Scientist: The target is the Calx-beta domain of human adhesion G-protein coupled receptor V1: QLIIIANDDAFGTLQLSAPIVRVAENHVGPIINVTRTGGAFADVSVKFKAVPITAIAGEDYSIASSDVVLLEGETSKAVPIYVINDIYPELEESFLVQLM

The starting nanobody, numbered sequentially, is: QVQLVESGGGLVQAGGSLRLSCAASGRTISTYNVGWFRQAPGKEREFVAAISGSRGSTYYADSVKGRFTISRDNAKNTVYLQMNSLKPEDTAVYYCAAGPLLRFSTNPEYYFDYWGQGTQVTVSS

Co-folded model of the target and the binder:
């Protein structure tokens, strides 16, 4: 049976900060965030996954954790996915990030 | 592991009051988010009230604001729902839920780690 909890202002929603992000293969630091809107109640988390398209996990990007945690009051937090430098030849590669 | 046991339900006349208790065992829930939910026959489970673990912030569904108060007693490892000015529409099984971190997912059942068994509240006209 589906359990539906009626959304109210306390919980809000989580979403990725952009639909598409382009970064150089030598980029350092975060590449995309999770944003929280419509609510501020409590510390929250969401799981995400990275789905390869042409990029390869462990060769082109790495994932430090499968969770993103926002503390009560935070409106944005980096997704822990990082670009791995040293790919040769340089072809444009991609993968998909999904909140679960 | 945390076990949650609701108590305090029963039959009450409209306009009356009840206090529900959500007693936790296994671990201290003083820093956990705790919520109350209810489900009436033939209806979906709905949010009632919550108290955050981080700041002790409280939030209420519009249908209960001004009538219900959620509170926490850390010495007893218990969260309460004081229900005043009860209406027949408040008749439902009331559940408490708790967890250290509100887990957003496509399945709202996983927002909280632990759920109690429920206690029946019946408000007669």
């Amino acid at each position: 049976q589906l359990i539906i909890i009626a959304n109210d202002d306390a919980f809000g929603t989580l979403q990725l900060s952009a639909p598409i992000v382009r970064v150089a293969e030598n980029h350092v630091g975060p590449i995309i965030n999770v944003t929280r809107t419509g609510g501020a109640f409590a510390d929250v988390s969401v799981k995400f996954k990275a789905v390869p398209i042409t990029a390869i996990a462990g060769e082109d990007y790495s994932i430090a954790s499968s969770d993103v945690v926002l503390l009560e009051g935070e409106t944005s937090k980096a997704v822990p996915i990082y670009v791995i430098n040293d790919i040769y030849p340089e072809l444009e590669e991609s993968f998909l990030v999904q909140l679960m | 592991q945390v076990q949650l046991v609701e108590s305090g339900g029963g039959l009450v006349q409209a306009g009356g009051s009840l206090r529900l208790s959500c007693a936790a065992s296994g671990r201290t829930i003083s820093t956990y988010n705790v919520g109350w939910f209810r489900q009436a026959p033939g209806k979906e489970r709905e949010f009632v009230a919550a108290i955050s673990g981080s700041r002790g912030s409280t939030y209420y569904a519009d249908s209960v604001k001004g009538r219900f108060t959620i509170s926490r007693d850390n010495a007893k490892n218990t969260v309460y729902l004081q229900m005043n000015s009860l209406k027949p529409e408040d008749t439902a099984v009331y559940y408490c839920a708790a967890g250290p971190l509100l887990r957003f997912s496509t399945n709202p059942e996983y927002y909280f780690d632990y759920w109690g068994q429920g206690t029946q509240v019946t408000v007669s006209s």

Colleague: Every structure and outcome here is computed, and none comes from a binding measurement.

Scientist: The first trial changes the binder's Arg55 to Glu, Ser57 to Asn and Leu102 to Gly. What do the originals touch?

Colleague: Arg55 and Ser57 in CDR2 hydrogen-bond to the target's Glu72. Leu102 in CDR3 rests on the target's Phe11 and Val44, pairing backbones with Asp43 and Ser45. The variant is predicted to bind far worse, with no reliable placement. Glu55 may repel Glu72, and glycine gives up hydrophobic packing.

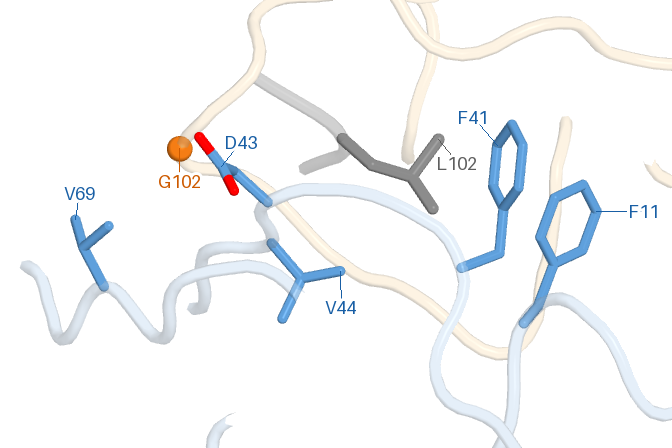
Leu102 to Gly, overlaid on the earlier pose near target Phe11, Asp43 and Val44, with the old side chain gray, the new orange and the target blue. Throughout, dashed lines are the polar contacts of just the one model drawn; the description keeps to bonds found in a majority of the models.

Scientist: What about Asn33 to Tyr with Ser105 to Ile?

Colleague: Asn33 in CDR1 grazes the target's Ala42 and Asp43, and Ser105 in CDR3 its Met100. The pair is predicted to diminish binding sharply. No convincing complex emerges, perhaps because one larger side chain crowds the interface.

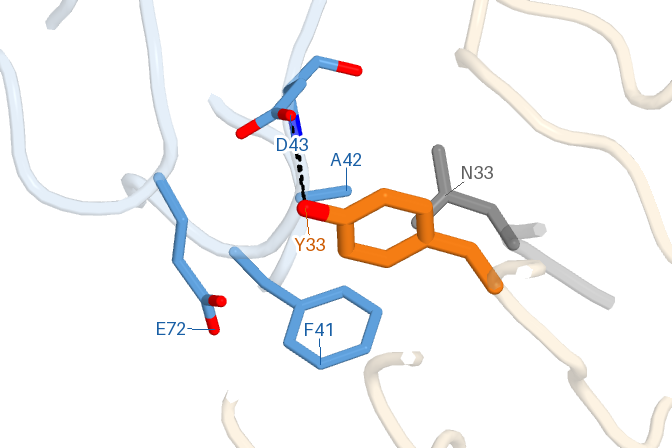
Asn33 to Tyr, near target Phe41, Ala42 and Asp43.

Scientist: And Thr58 to Ile alone?

Colleague: This CDR2 threonine has no lasting contact with the target. The variant is a better predicted binder and becomes the incumbent. Isoleucine makes no steady contact either, so the interface doesn't explain the gain.

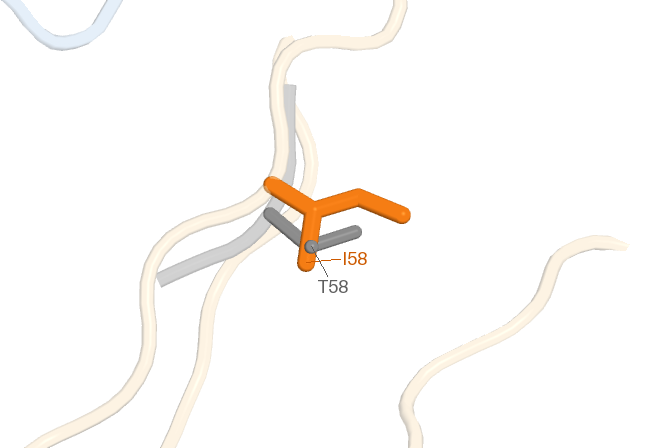
Thr58 to Ile, with no target residue close enough to draw.

Scientist: Next, Ala50 to Phe, Leu101 to Gly and Phe112 to Val?

Colleague: Ala50 in CDR2 meets the target's Phe41. In CDR3, Leu101 covers the target's Asp43, Val44, Ser45 and Val69, and Phe112 touches its Phe11. This design is predicted to bind much worse and finds no dependable pose. Crowding at 50 or lost packing in CDR3 could be responsible.

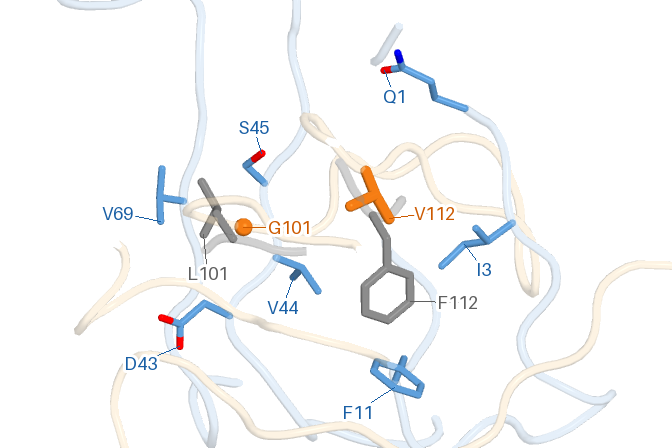
Leu101 to Gly and Phe112 to Val, with target Phe11, Val44 and Val69.

Scientist: How does Ser54 to Arg fare?

Colleague: Ser54 in CDR2 hydrogen-bonds to the target's Glu72. The substitution is predicted to boost binding and is carried forward. Arginine lies against the target's Leu71 and forms a salt bridge with its Asp43. A long, positive side chain probably suits this acidic patch, though contacts elsewhere also change.

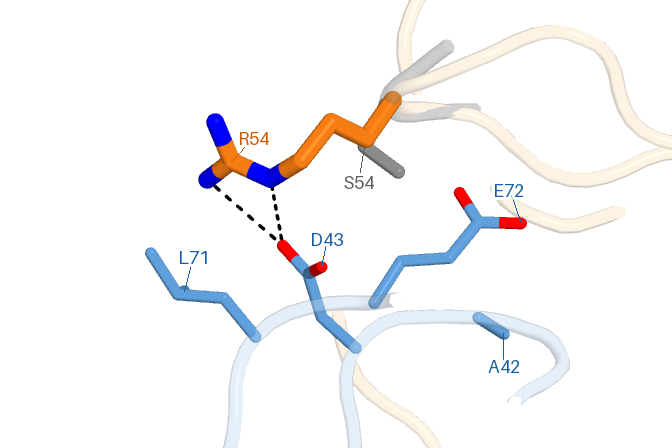
Ser54 to Arg, among target Asp43, Leu71 and Glu72.

Scientist: Then Asn33 to Ser, Arg55 to Gly and Phe104 to Val?

Colleague: Asn33 now leans on the target's Ala42, and Arg55 both packs against and hydrogen-bonds to its Glu72. Phe104 in CDR3 contacts the target's Phe11, Leu14 and Val44, pairing backbones with Ser45. The result is a poorer predicted binder. The pose moves, Ser33 only brushes Ala42, Gly55 keeps just a backbone bond, and Val104 misses Phe11. All three shrink, so thinner packing is a plausible cause.

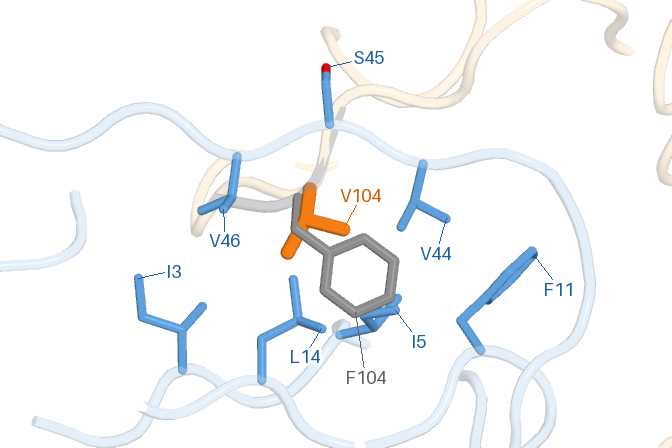
Phe104 to Val, near target Phe11, Leu14 and Val44.

Scientist: What happens with Ser52 to Gly?

Colleague: Ser52 in CDR2 nestles against the target's Phe41 and Ala42 and hydrogen-bonds to its Glu72. The change is predicted to diminish binding greatly. Glycine scarcely reaches Phe41 and loses the other two contacts, suggesting that this small hydroxyl side chain is an anchor.

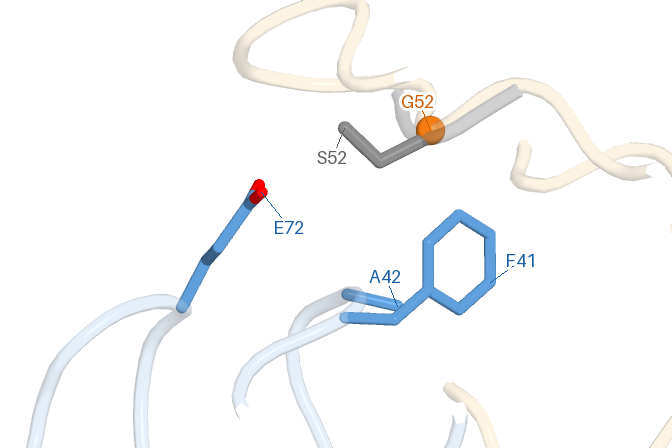
Ser52 to Gly, beside target Phe41, Ala42 and Glu72.

Scientist: And Ser52 to Arg with Arg55 to Phe?

Colleague: Both originals hydrogen-bond to the target's Glu72, with Ser52 tucked beside its Phe41. The variant is predicted to bind far worse and cannot be placed with confidence. Arginine may not fit the serine's space, although Phe55 could contribute.

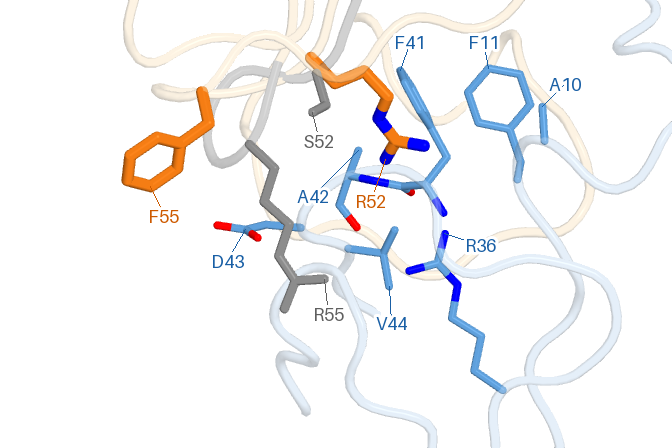
Ser52 to Arg and Arg55 to Phe, overlaid on the earlier pose near target Phe41, Ala42 and Asp43.

Scientist: What about Arg54 to Asn?

Colleague: Arg54 supplies the salt bridge to the target's Asp43 and the packing on its Leu71. The variant is a much poorer predicted binder. Asparagine still hydrogen-bonds to Asp43, but it is neutral and falls short of Leu71, so charge and reach both seem to matter.

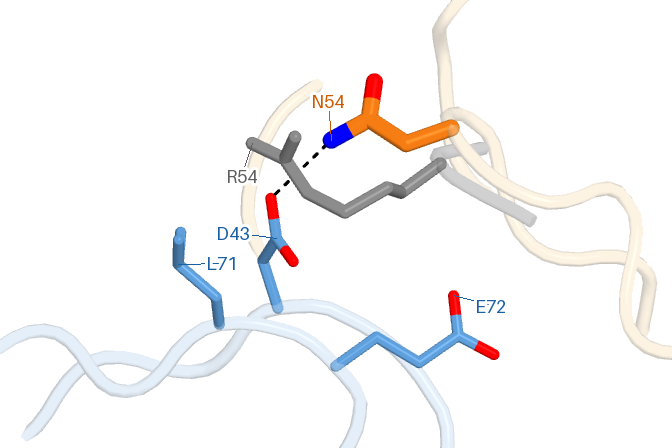
Arg54 to Asn, with target Asp43, Leu71 and Glu72.

Scientist: Now Leu101 to Ile with Ser105 to Gly?

Colleague: Leu101 spans the target's Asp43 through Ser45 and Val69, while Ser105 skims its Met100. This design is predicted to bind better and becomes the incumbent. Both new residues keep the same partners, so the contacts offer no explanation. Isoleucine's preference for extended backbone might help, or glycine's flexibility.

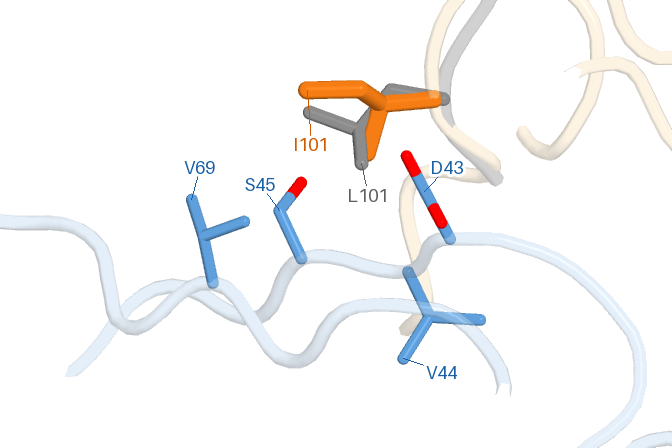
Leu101 to Ile, against target Asp43, Val44, Ser45 and Val69.

Scientist: How about Tyr59 to Leu?

Colleague: Tyr59 in CDR2 rests on the target's Ala10 and Phe41 and hydrogen-bonds to the backbone of its Asp8. Predicted binding is about unchanged, so tyrosine stays. Leucine keeps the packing without the hydrogen bond, which suggests that the bond adds little.

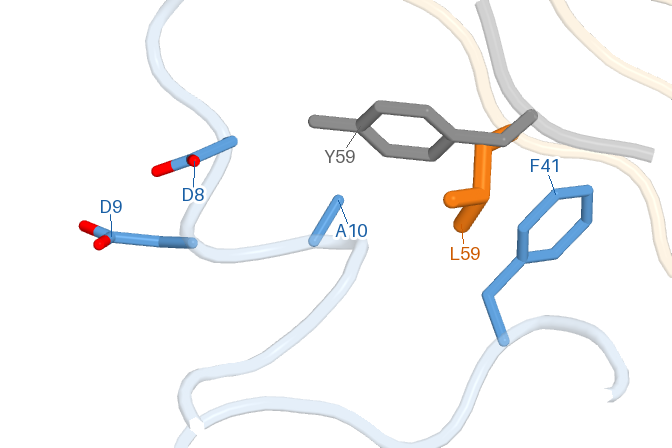
Tyr59 to Leu, near target Asp8, Ala10 and Phe41.

Scientist: And Ile58 to Thr, Gly105 to Leu and Pro108 to Phe?

Colleague: Their contacts are faint: Ile58 with the target's Phe41, Gly105 with its Met100, and Pro108 in CDR3 with its Ile3. The variant is predicted to bind about as well, and the incumbent stands. The pose shifts, Phe108 meets the target's Thr13, and the other two remain marginal. Gains and losses elsewhere may cancel.

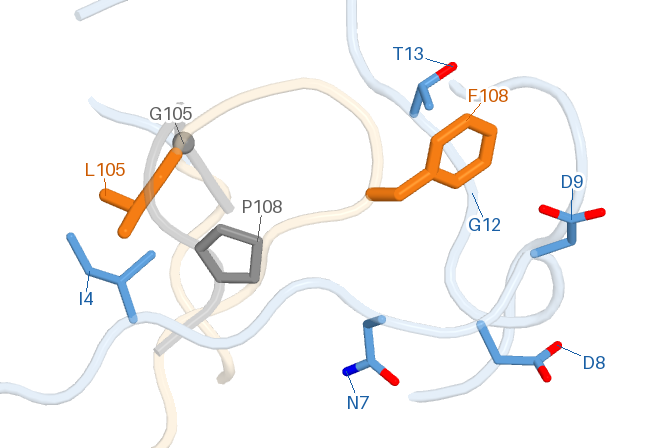
Gly105 to Leu and Pro108 to Phe, with the old binder overlaid on the new pose near target Gly12 and Thr13.

Scientist: What of Asn33 to Arg, Arg54 to Gln and Ile101 to Arg?

Colleague: Asn33 lightly touches the target's Ala42 and Asp43, Arg54 forms the salt bridge to that aspartate, and Ile101 sits on the target's Val44 and Val69. Together they are predicted to diminish binding severely, leaving no trustworthy pose. Glutamine cannot form a salt bridge, and a charge at 101 probably sits badly against valines.

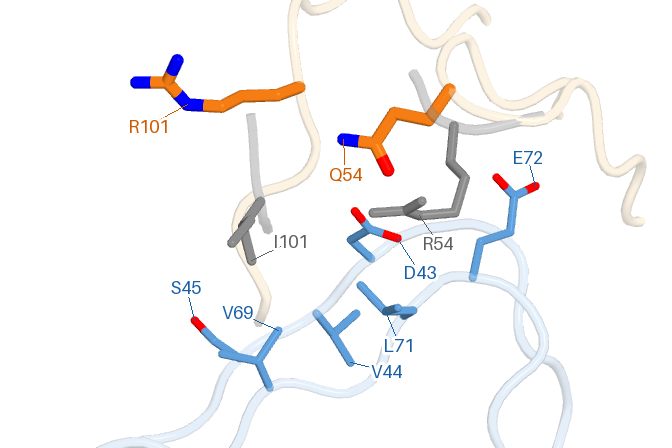
Arg54 to Gln and Ile101 to Arg, near target Asp43, Val44, Val69 and Leu71.

Scientist: Then Arg55 to Tyr, Leu102 to Val and Phe104 to Leu?

Colleague: Arg55 holds the target's Glu72. Leu102 touches the target's Phe11, Ala42 and Val44, and Phe104 its Phe11, Leu14 and Val44. The combination is predicted to boost binding, and all three are kept. Tyr55 retains packing and a backbone bond to Glu72. Val102 packs only on Phe11, Leu104 keeps its three partners, and both preserve the backbone pairing. Smaller hydrophobic residues may fit more comfortably, but no single substitution can take the credit.

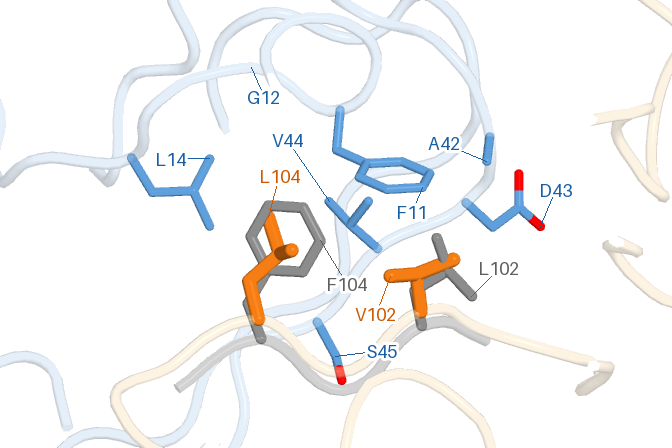
Leu102 to Val and Phe104 to Leu, with target Phe11, Leu14, Val44 and Ser45.

Scientist: And Tyr55 to Arg, Leu104 to Pro and Pro108 to Ile?

Colleague: Tyr55 lies on the target's Glu72, Leu104 pairs backbones with its Ser45, and Pro108 now rests on its Ile3 and Ile5. This is a far poorer predicted binder. The pose moves, Arg55 still contacts Glu72, and Ile108 has no steady partner. Pro104 keeps the packing but loses the Ser45 bond. Proline has no amide hydrogen to donate, making it a likely contributor.

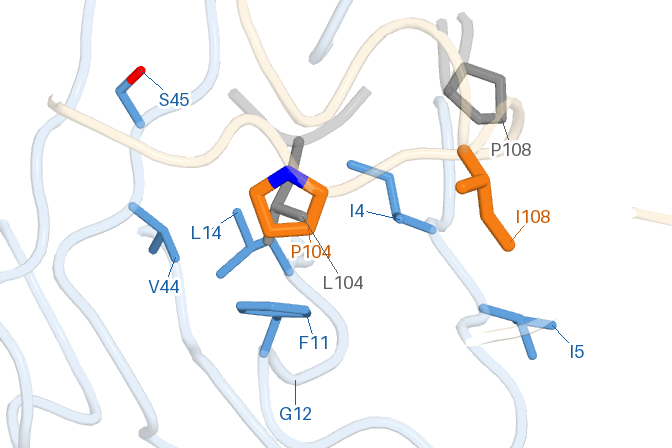
Leu104 to Pro and Pro108 to Ile, near target Ile5, Phe11, Leu14 and Ser45.

Scientist: What about Ser52 to Arg with Tyr59 to Arg?

Colleague: Both originals touch the target's Phe41. Ser52 also engages its Ala42 and Glu72, and Tyr59 its Ala10. The pair is predicted to bind much worse, with no credible pose. Two long, charged side chains probably suit this hydrophobic spot poorly, though Arg52 is never tested alone.

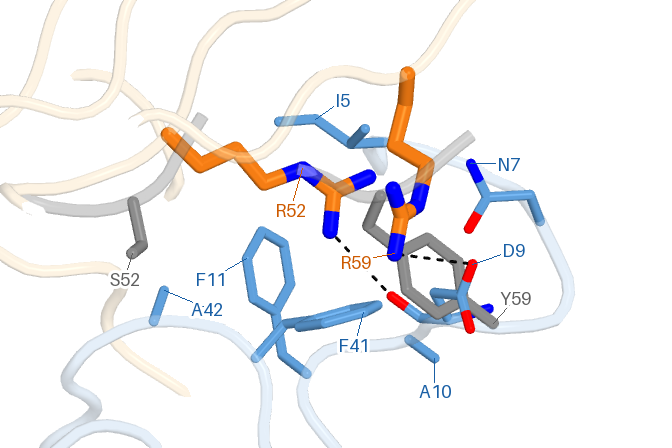
Ser52 to Arg and Tyr59 to Arg, around target Ala10, Phe41 and Ala42.

Scientist: Which design is best overall?

Colleague: The one carrying Arg54, Tyr55, Ile58, Ile101, Val102, Leu104 and Gly105. It has a confidently modelled interface and is predicted to bind far better than the start: QVQLVESGGGLVQAGGSLRLSCAASGRTISTYNVGWFRQAPGKEREFVAAISGRYGSIYYADSVKGRFTISRDNAKNTVYLQMNSLKPEDTAVYYCAAGPIVRLGTNPEYYFDYWGQGTQVTVSS

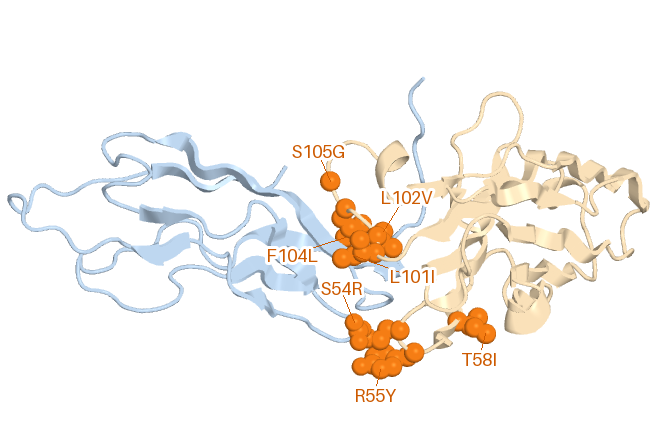
The final complex, with the target pale blue, the binder pale orange and side chains that differ from the start as orange spheres.

Scientist: So what does this target want?

Colleague: In CDR2, the predictions favor a small hydrogen-bonding serine at 52 for the target's Glu72, and a long, positive arginine at 54 for its Asp43 and Leu71. Tyrosine or arginine at 55 can cover Glu72, and tyrosine or leucine at 59 can cover the target's Ala10 and Phe41. Isoleucine is favored at 58, for unclear reasons.

In CDR3, they favor branched hydrophobic residues at 101, 102 and 104 against the target's Phe11, Leu14, Val44 and Val69, with backbone pairing to its Asp43 and Ser45 intact. Framework residues, including Phe37 and Arg45, hold the target's N-terminal stretch in the model, but no trial varies them.

The clearest things to avoid are glycine at 52 and asparagine at 54. On evidence from combined substitutions only, the predictions also disfavor arginine at 52, 59 or 101, glutamate at 55, glycine at 101 or 102, and proline at 104.